# Minibinder edits against an Actinomyces conserved domain protein

The target was a conserved domain protein from Actinomyces, possibly a single domain of it.

Target sequence: MLSATNLTALDDARLRFIIGAHQVRAPGDLEAYFHWAGDAFTDGQVIDTITPKRGSQSERDKSRKAEPVWDPHTHPGSWRAVWVYSKKRAARDNQTLTAQTNRARAVIAGEKHPKGTRFVTVHQGDQVLDEASIARARSLVGLKGYVTNIPSRLMGAAEVVSSYHELWHVEQSFADEQARPESPPRLPPHP

Starting binder sequence: MSSKREIILKIKKILKELSSGDGIPAMIISPDGRPVPPTLNPDDYDYSEEDIDVIAEVLKIMLGKDSDVSKEELKEGLRELIEERKKQ

Predicted starting complex, target first:
Amino acid sequence: MLSATNLTALDDARLRFIIGAHQVRAPGDLEAYFHWAGDAFTDGQVIDTITPKRGSQSERDKSRKAEPVWDPHTHPGSWRAVWVYSKKRAARDNQTLTAQTNRARAVIAGEKHPKGTRFVTVHQGDQVLDEASIARARSLVGLKGYVTNIPSRLMGAAEVVSSYHELWHVEQSFADEQARPESPPRLPPHP
Amino acid sequence: MSSKREIILKIKKILKELSSGDGIPAMIISPDGRPVPPTLNPDDYDYSEEDIDVIAEVLKIMLGKDSDVSKEELKEGLRELIEERKKQ
């Protein structure tokens, strides 16, 4: 990942960026969405919000009813974050999680060597399955984040995603632009 | 005072940071709105001289005030890296 200093330096030079973000950011970035909607995502759903800069004390209101609209003056401790859900990605993520969980079970049963195995934890000296971590990972399947300093008045959230994918010739970038007869659901929670 | 080899090593280090470290590519948007991927992968993108100029500017900013490497030295290093990767 790019360092916070490097992103700030790019922003100070008025250079715009879009970078990918891992699912581990989603619980914090989508706190309002998860609170009001849970894990009920629609294929192709796009959610526009903020994410704290590394080392920043940017806090979100715990009682918020909607994801905030990023603005560099209102949110100086944050970048813009665009989150997308994909059923195709969720299927791949679920297959990966199932394989990782089965490997963890084999380690606990002594069938494989215990070499830095995801979802294996220690409880009272015994190796056990980390069921809480598995459940958290399953709630995040299908999500992909994009971090940017491009304000929404210049580029909408769907355009941030499609601009990123144009360079990779990903099937979704071209097919999604043509296969969506209406705008994707814009489901940041509203008060 | 940096040799060409030292400049190319500095470029590679910064480009790795711009790739988000986990192989997730970053994208820089030029001032005229064109996306410019800093991965320097000629199989994925055809880099123009204008694209190289944008990437060199990013590199100059990220090297900071302590570096005496010029933007033109960075552009030459970028051209050399792109050509080397085309041969692979």

All structures and binding outcomes described here were computed, and none was measured in an assay.

## 1. A26F

The binder edit A26F left predicted binding about the same as for the starting design. In a binder loop, alanine had rested against target I19, and the phenylalanine ring also reached target L2, L10 and F17. However, the binder repositioned, losing the contacts of its Y45 with target L167 and its M62 with target N6. The gains and losses may have cancelled, and the starting design remained the current lead.

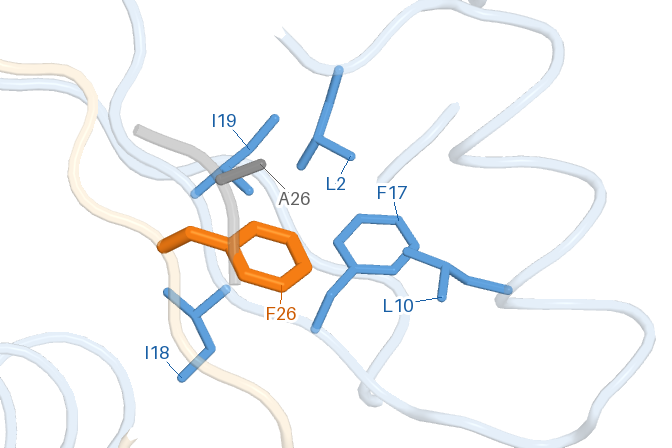
A26F beside target L2, L10, F17, I18 and I19, with the old side chain in gray, the new one in orange and target residues in blue. Throughout, dashed lines are the polar contacts of just the one model drawn; the text goes by what most predictions agree on, which may be fewer bonds.

## 2. I61S

I61S was predicted to impair binding and was dropped. The isoleucine, on the binder's second helix, had lain against target A9 and A13, and the variant could not be placed reliably on the target. Small, polar serine probably could not cover this nonpolar helical surface.

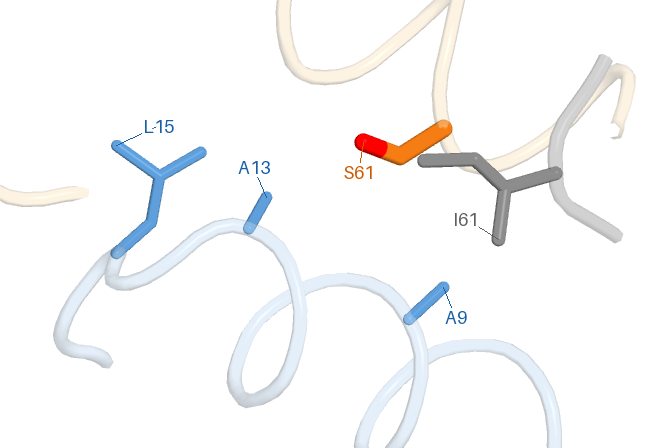
I61S with target A9, A13 and L15.

## 3. S20A + M27K + I28L

S20A + M27K + I28L was a poorer predicted binder and was not kept. Binder M27, in the first strand, had formed a backbone hydrogen bond with target I18 and nestled against target I18, Y164 and L167, while binder S20 and I28 only grazed the target. The variant had no dependable binding position. Putting a charged lysine in methionine's hydrophobic site was a plausible cause, but no edit was tested alone.

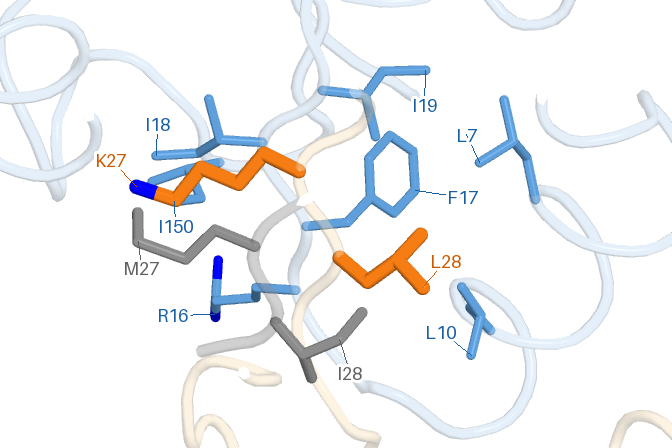
M27K and I28L laid onto the earlier design's pose, near target R16, F17, I18 and I19.

## 4. I29D + I61K

Predicted binding was weaker with I29D + I61K, and the current lead stood. Binder I29 had paired its backbone with target R16 and leaned against that residue, while binder I61 covered target A9 and A13. With both isoleucines replaced by charged residues, the binder's placement became uncertain. Lost hydrophobic contact could explain this, as with I61S, though either edit might have been responsible.

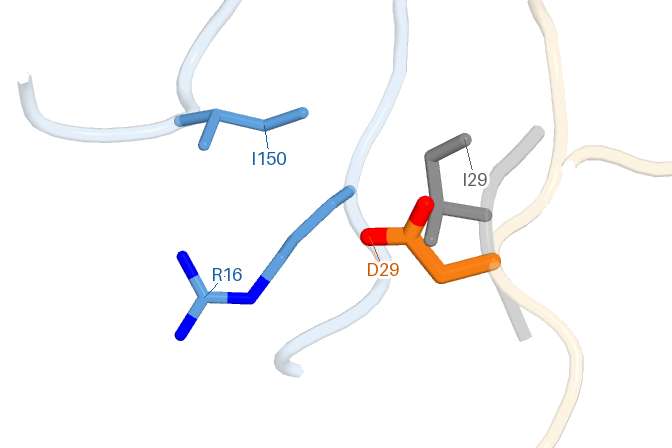
I29D laid onto the earlier design's pose, with target R16 and I150.

## 5. E17D + P35A

E17D + P35A made little difference to predicted binding and was set aside. On the binder's first helix, E17 had hydrogen-bonded to target N6, whereas the shorter aspartate only brushed target M1. In the second strand, alanine lost the proline's contact with target L167. The binder moved, and neither lost contact appeared essential to this design.

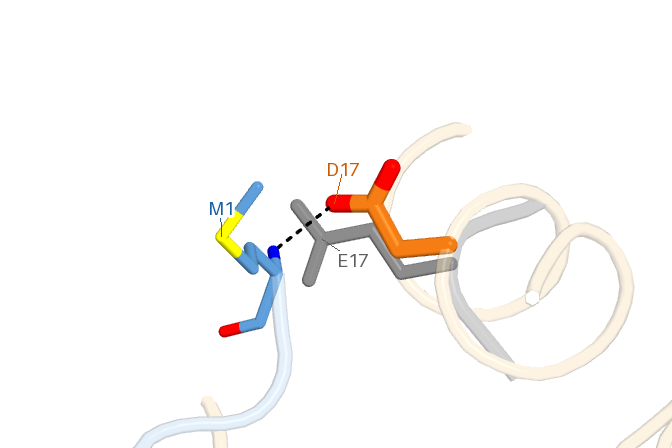
E17D near target M1, with the old binder laid onto the new pose.

## 6. A26W

With A26W, predicted binding was essentially unchanged, and the edit was not adopted. Tryptophan kept the contact with target I19, added target L2 and hydrogen-bonded through its backbone to target W168. As the binder resettled, its M27 and P38 also met W168, but its Y45 left target L167. Like phenylalanine, the large ring was accommodated without a net benefit.

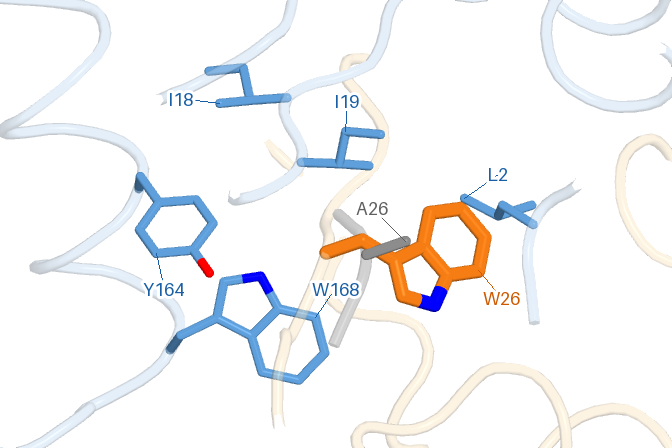
A26W with target L2, I18, I19, Y164 and W168.

## 7. I24V

I24V had no clear effect on predicted binding, so the current lead was retained. In the binder loop preceding the first strand, isoleucine had touched target G20, and valine touched target G20, K144 and Y164. The two side chains are chemically similar, and the additional contacts brought no evident advantage.

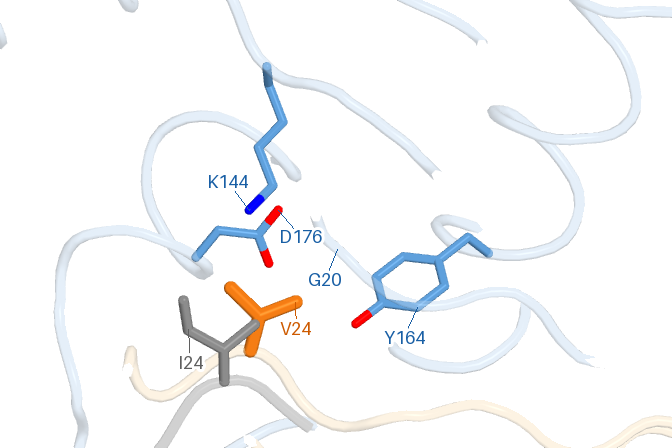
I24V near target G20, K144 and Y164, with the old binder laid onto the new pose.

## 8. G21A

G21A was predicted to improve binding and became the current lead. Neither glycine nor alanine made lasting target contact from this loop position. Elsewhere, binder I61 gained target L10, while binder Y45 and M62 lost target L167 and N6, respectively. The contacts did not explain the gain, although replacing glycine may have made the loop less flexible.

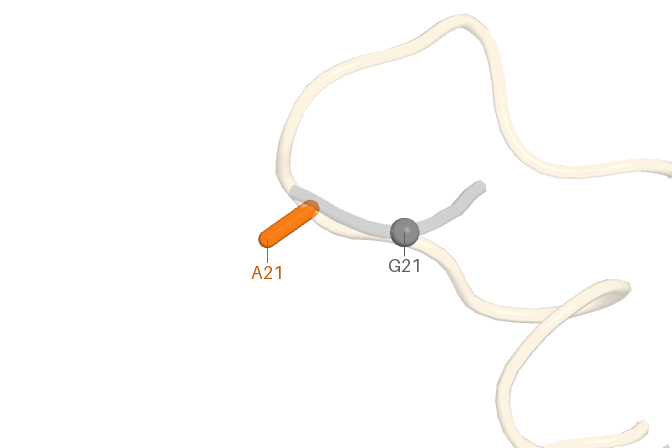
G21A with the old binder laid onto the new pose and no target residue close enough to be drawn.

## 9. P37E + D44T + E57D

Predicted binding for P37E + D44T + E57D was comparable to that of the current lead, which stayed in place. All three original binder residues had been marginal to the interface. After a shift in the binder's position, E37 in the second strand met target L167 and T44 in a loop met target V170, while D57 in the second helix had no persistent contact. These peripheral changes together offered no clear gain.

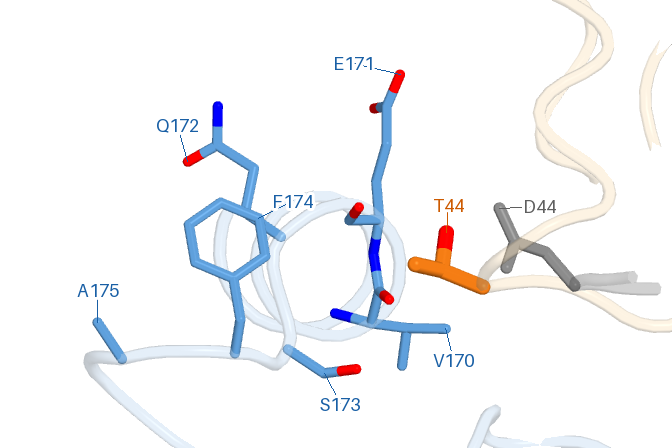
D44T beside target V170, E171 and F174.

## 10. S20D + I24E

S20D + I24E was predicted to boost binding and was carried forward as the current lead. Binder S20 had made no stable contact, but aspartate lay against target G20 and formed a salt bridge with target K144. At binder position 24, isoleucine had touched target G20, K144, Y146 and Y164, of which glutamate kept only Y164.

The binder also shifted. Its D22 gained a salt bridge with target R89, its I29 reached target L187, and its G33 formed a backbone hydrogen bond with L187. A more acidic loop probably suited this basic part of the target, but the two edits were not assessed separately.

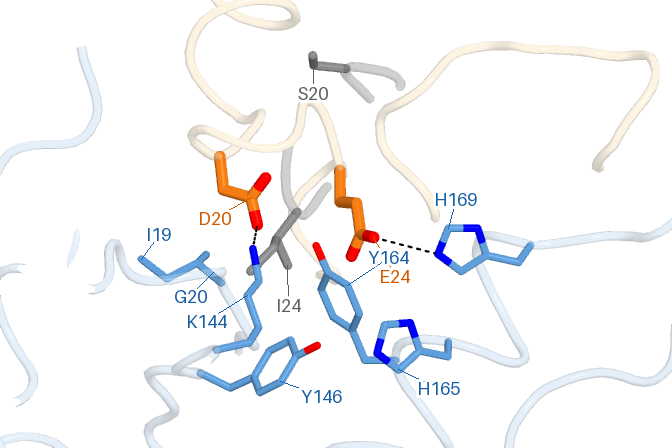
I24E and S20D with target G20, K144, Y146 and Y164.

## 11. E17R

E17R was predicted to diminish binding and was not taken up. Binder E17 had only skimmed target M1 and L2, and arginine similarly skimmed M1. Farther away, binder P35 lost contact with target P184. The arginine found no firm partner in this design, but these small changes did not clearly account for the decline.

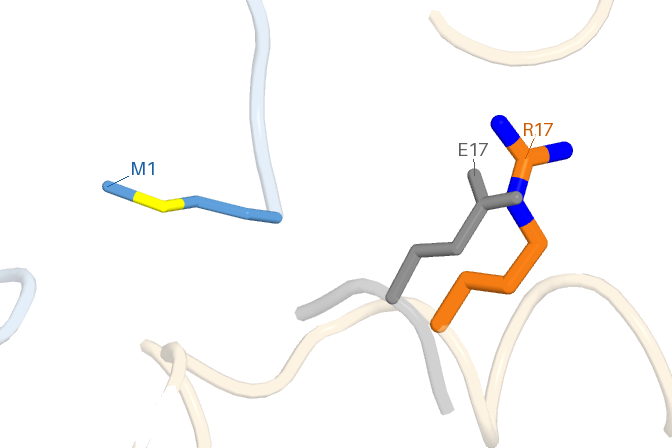
E17R next to target M1.

## 12. P31K + D32S

P31K + D32S gave a poorer predicted binder and was discarded. In the loop between the binder's strands, P31 had rested on target L15 and D32 had lightly touched target R186 and L187. Neither replacement held a target contact. The binder moved, and its I29 and G33 both lost target L187. The edits may have reshaped the turn, and easing a like-charge approach between binder R34 and target R186 did not compensate.

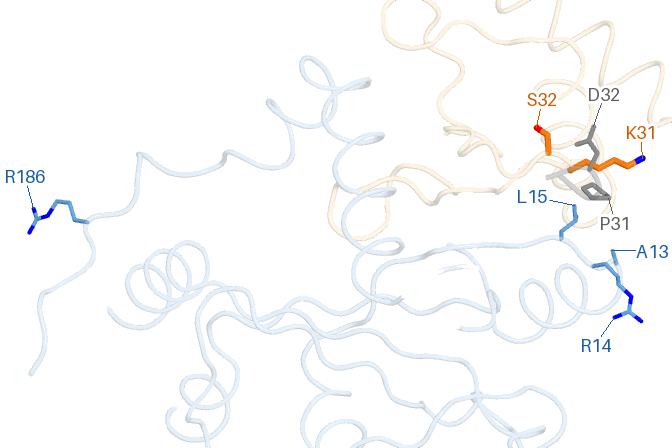
P31K and D32S with target A13, R14, L15 and R186.

## 13. E17R + A21E + P38M

Predicted binding was stronger with E17R + A21E + P38M, which became the current lead. Where binder E17 had made only glancing contacts, R17 formed a backbone hydrogen bond with target M1 and a hydrogen bond to target N6. Binder A21 had scarcely reached target H22, but the longer, polar glutamate lay against it and hydrogen-bonded to it. Binder M38 gave up the proline's contact with target W168.

Elsewhere, binder I28 gained target L15 and F17 and binder I61 gained target A13, while binder M27, P31 and P35 lost some packing. Because E17R alone had impaired predicted binding, the gain appeared to need one or both of the other edits.

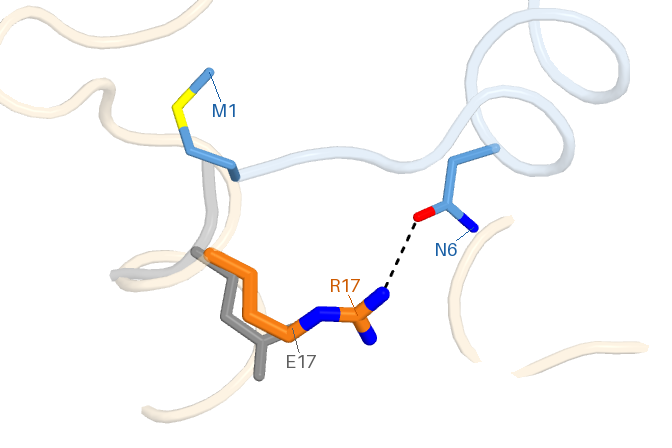
E17R with target M1 and N6.

## 14. P25L

P25L was predicted to impair binding severely and was rejected. Leucine preserved both of this loop proline's interactions, a backbone hydrogen bond to target Y164 and contact with target W168. However, the binder shifted: its R17 lost the hydrogen bond to target N6, its E21 left target H22, and its D44 approached the like-charged target E171. Proline's rigid ring may have been holding the loop in a favorable shape.

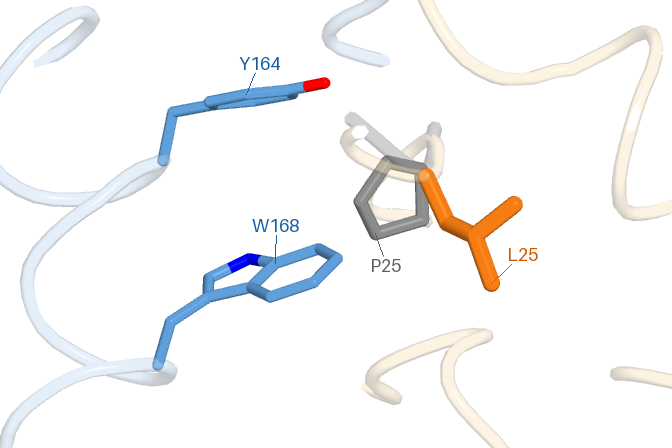
P25L with target Y164 and W168.

## 15. P25D

P25D was a far poorer predicted binder than the current lead and was dropped. Aspartate kept the backbone hydrogen bond to target Y164 but lost the proline's contact with target W168. Binder E24 also came away from Y164, while binder M27 gained target S163. Since both hydrophobic and charged replacements fared badly, the position probably depended on proline's backbone constraint.

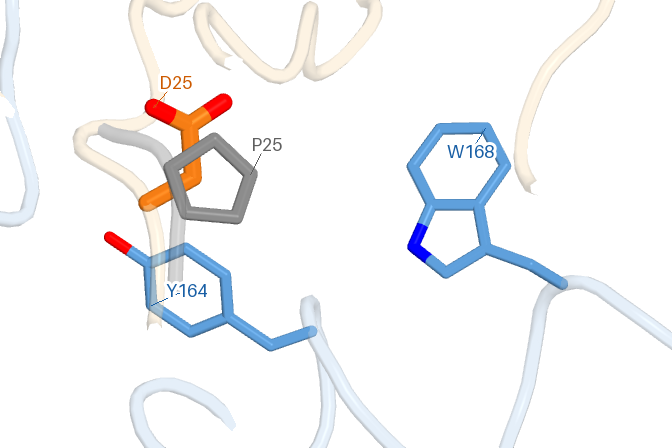
P25D with target Y164 and W168.

## 16. S30W

Predicted binding was much weaker with S30W, and the current lead was kept. Neither residue at this position in the binder's first strand maintained a target contact, and the one loss was between binder I61 and target A13. That did little to explain so large a decline. The bulky ring may have disturbed the strand or the adjoining turn.

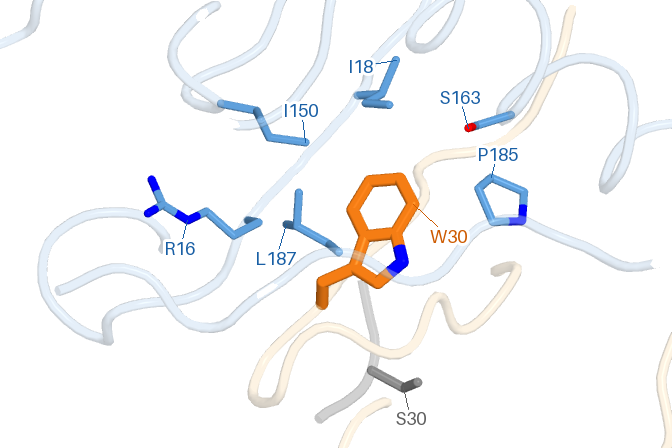
S30W with target R16, I18, I150, P185 and L187.

## 17. L18M + E24P

L18M + E24P was predicted to diminish binding and was not retained. Methionine preserved the leucine's contact with target L2 from the binder's first helix. In the current lead, binder E24 formed a salt bridge with target K144 and a hydrogen bond to target Y146. Proline could make neither, though it kept target Y164 and added target W168. Binder D20 also lost target G20, and binder E21 lost target H22. Disruption of this polar network was a likely cause, but an effect of L18M could not be excluded.

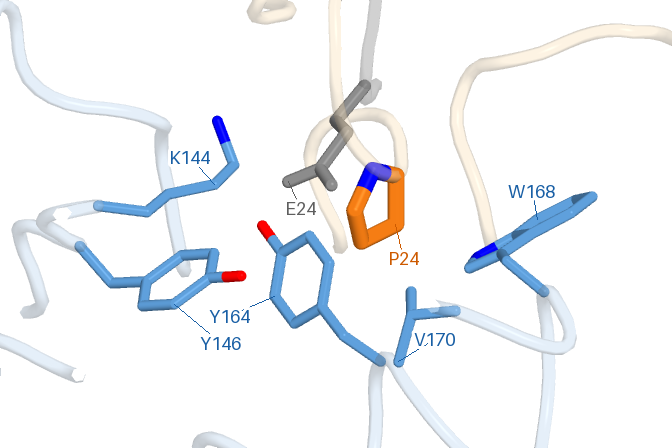
E24P with target K144, Y146, Y164 and W168.

## 18. P42K

P42K left predicted binding about level and was not adopted. The proline, in a binder loop, had touched target W168. Lysine kept that contact, lay against target L167 and hydrogen-bonded to its backbone, while binder E24 also reached W168. The additions gave no net gain, perhaps because ordering a flexible lysine offset them.

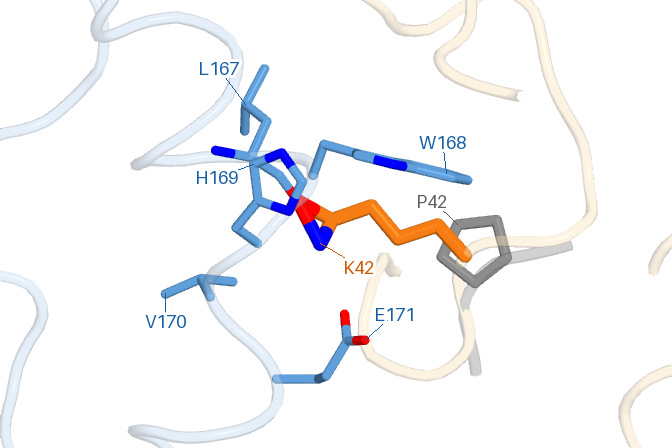
P42K with target L167, W168 and H169.

## Final design

The best design was the one from trial 13, which differed from the start by E17R + S20D + G21E + I24E + P38M. It was a far better predicted binder than the starting design, and its interface was modelled with confidence.

Final binder sequence: MSSKREIILKIKKILKRLSDEDGEPAMIISPDGRPVPMTLNPDDYDYSEEDIDVIAEVLKIMLGKDSDVSKEELKEGLRELIEERKKQ

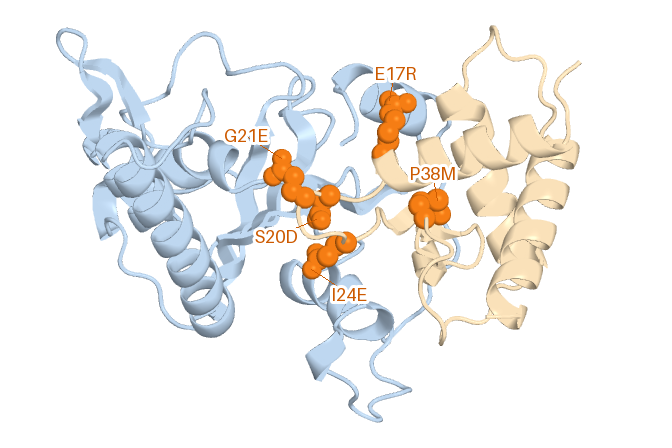
The whole final complex, with the target in pale blue, the binder in pale orange and side chains that differ from the start as orange spheres.

## What the predictions favor for this target

The predictions favored an acidic binder loop facing the target's basic and polar residues. In the final model, binder D20, D22 and E24 formed salt bridges with target K144, and D22 also paired with target R89 and R92. Binder E21 and E24 hydrogen-bonded to target H22 and Y146, respectively. Binder R17 engaged target M1 and N6, but was favored only in combination with other edits.

The strongest side-chain preference was for proline at binder position 25, against target Y164 and W168. Beside it, the predictions favored a hydrophobic strand, with the backbones of binder M27 and I29 paired to target I18 and R16. The M27 side chain met target Y164 and L167, and binder I28 met target L15 and F17. Nonpolar binder V58, I61 and M62 covered the target helix bearing N6, A9, L10 and A13, while binder L18 met target L2.

The predictions argued against replacing binder P25, placing tryptophan at position 30 or using a polar residue at position 61. Less certainly, because the edits were combined, they disfavored charges at binder positions 27 and 29, proline at 24 and alteration of the P31–D32 turn. Extra contacts from aromatic residues at position 26 or lysine at 42 were tolerated but did not improve predicted binding.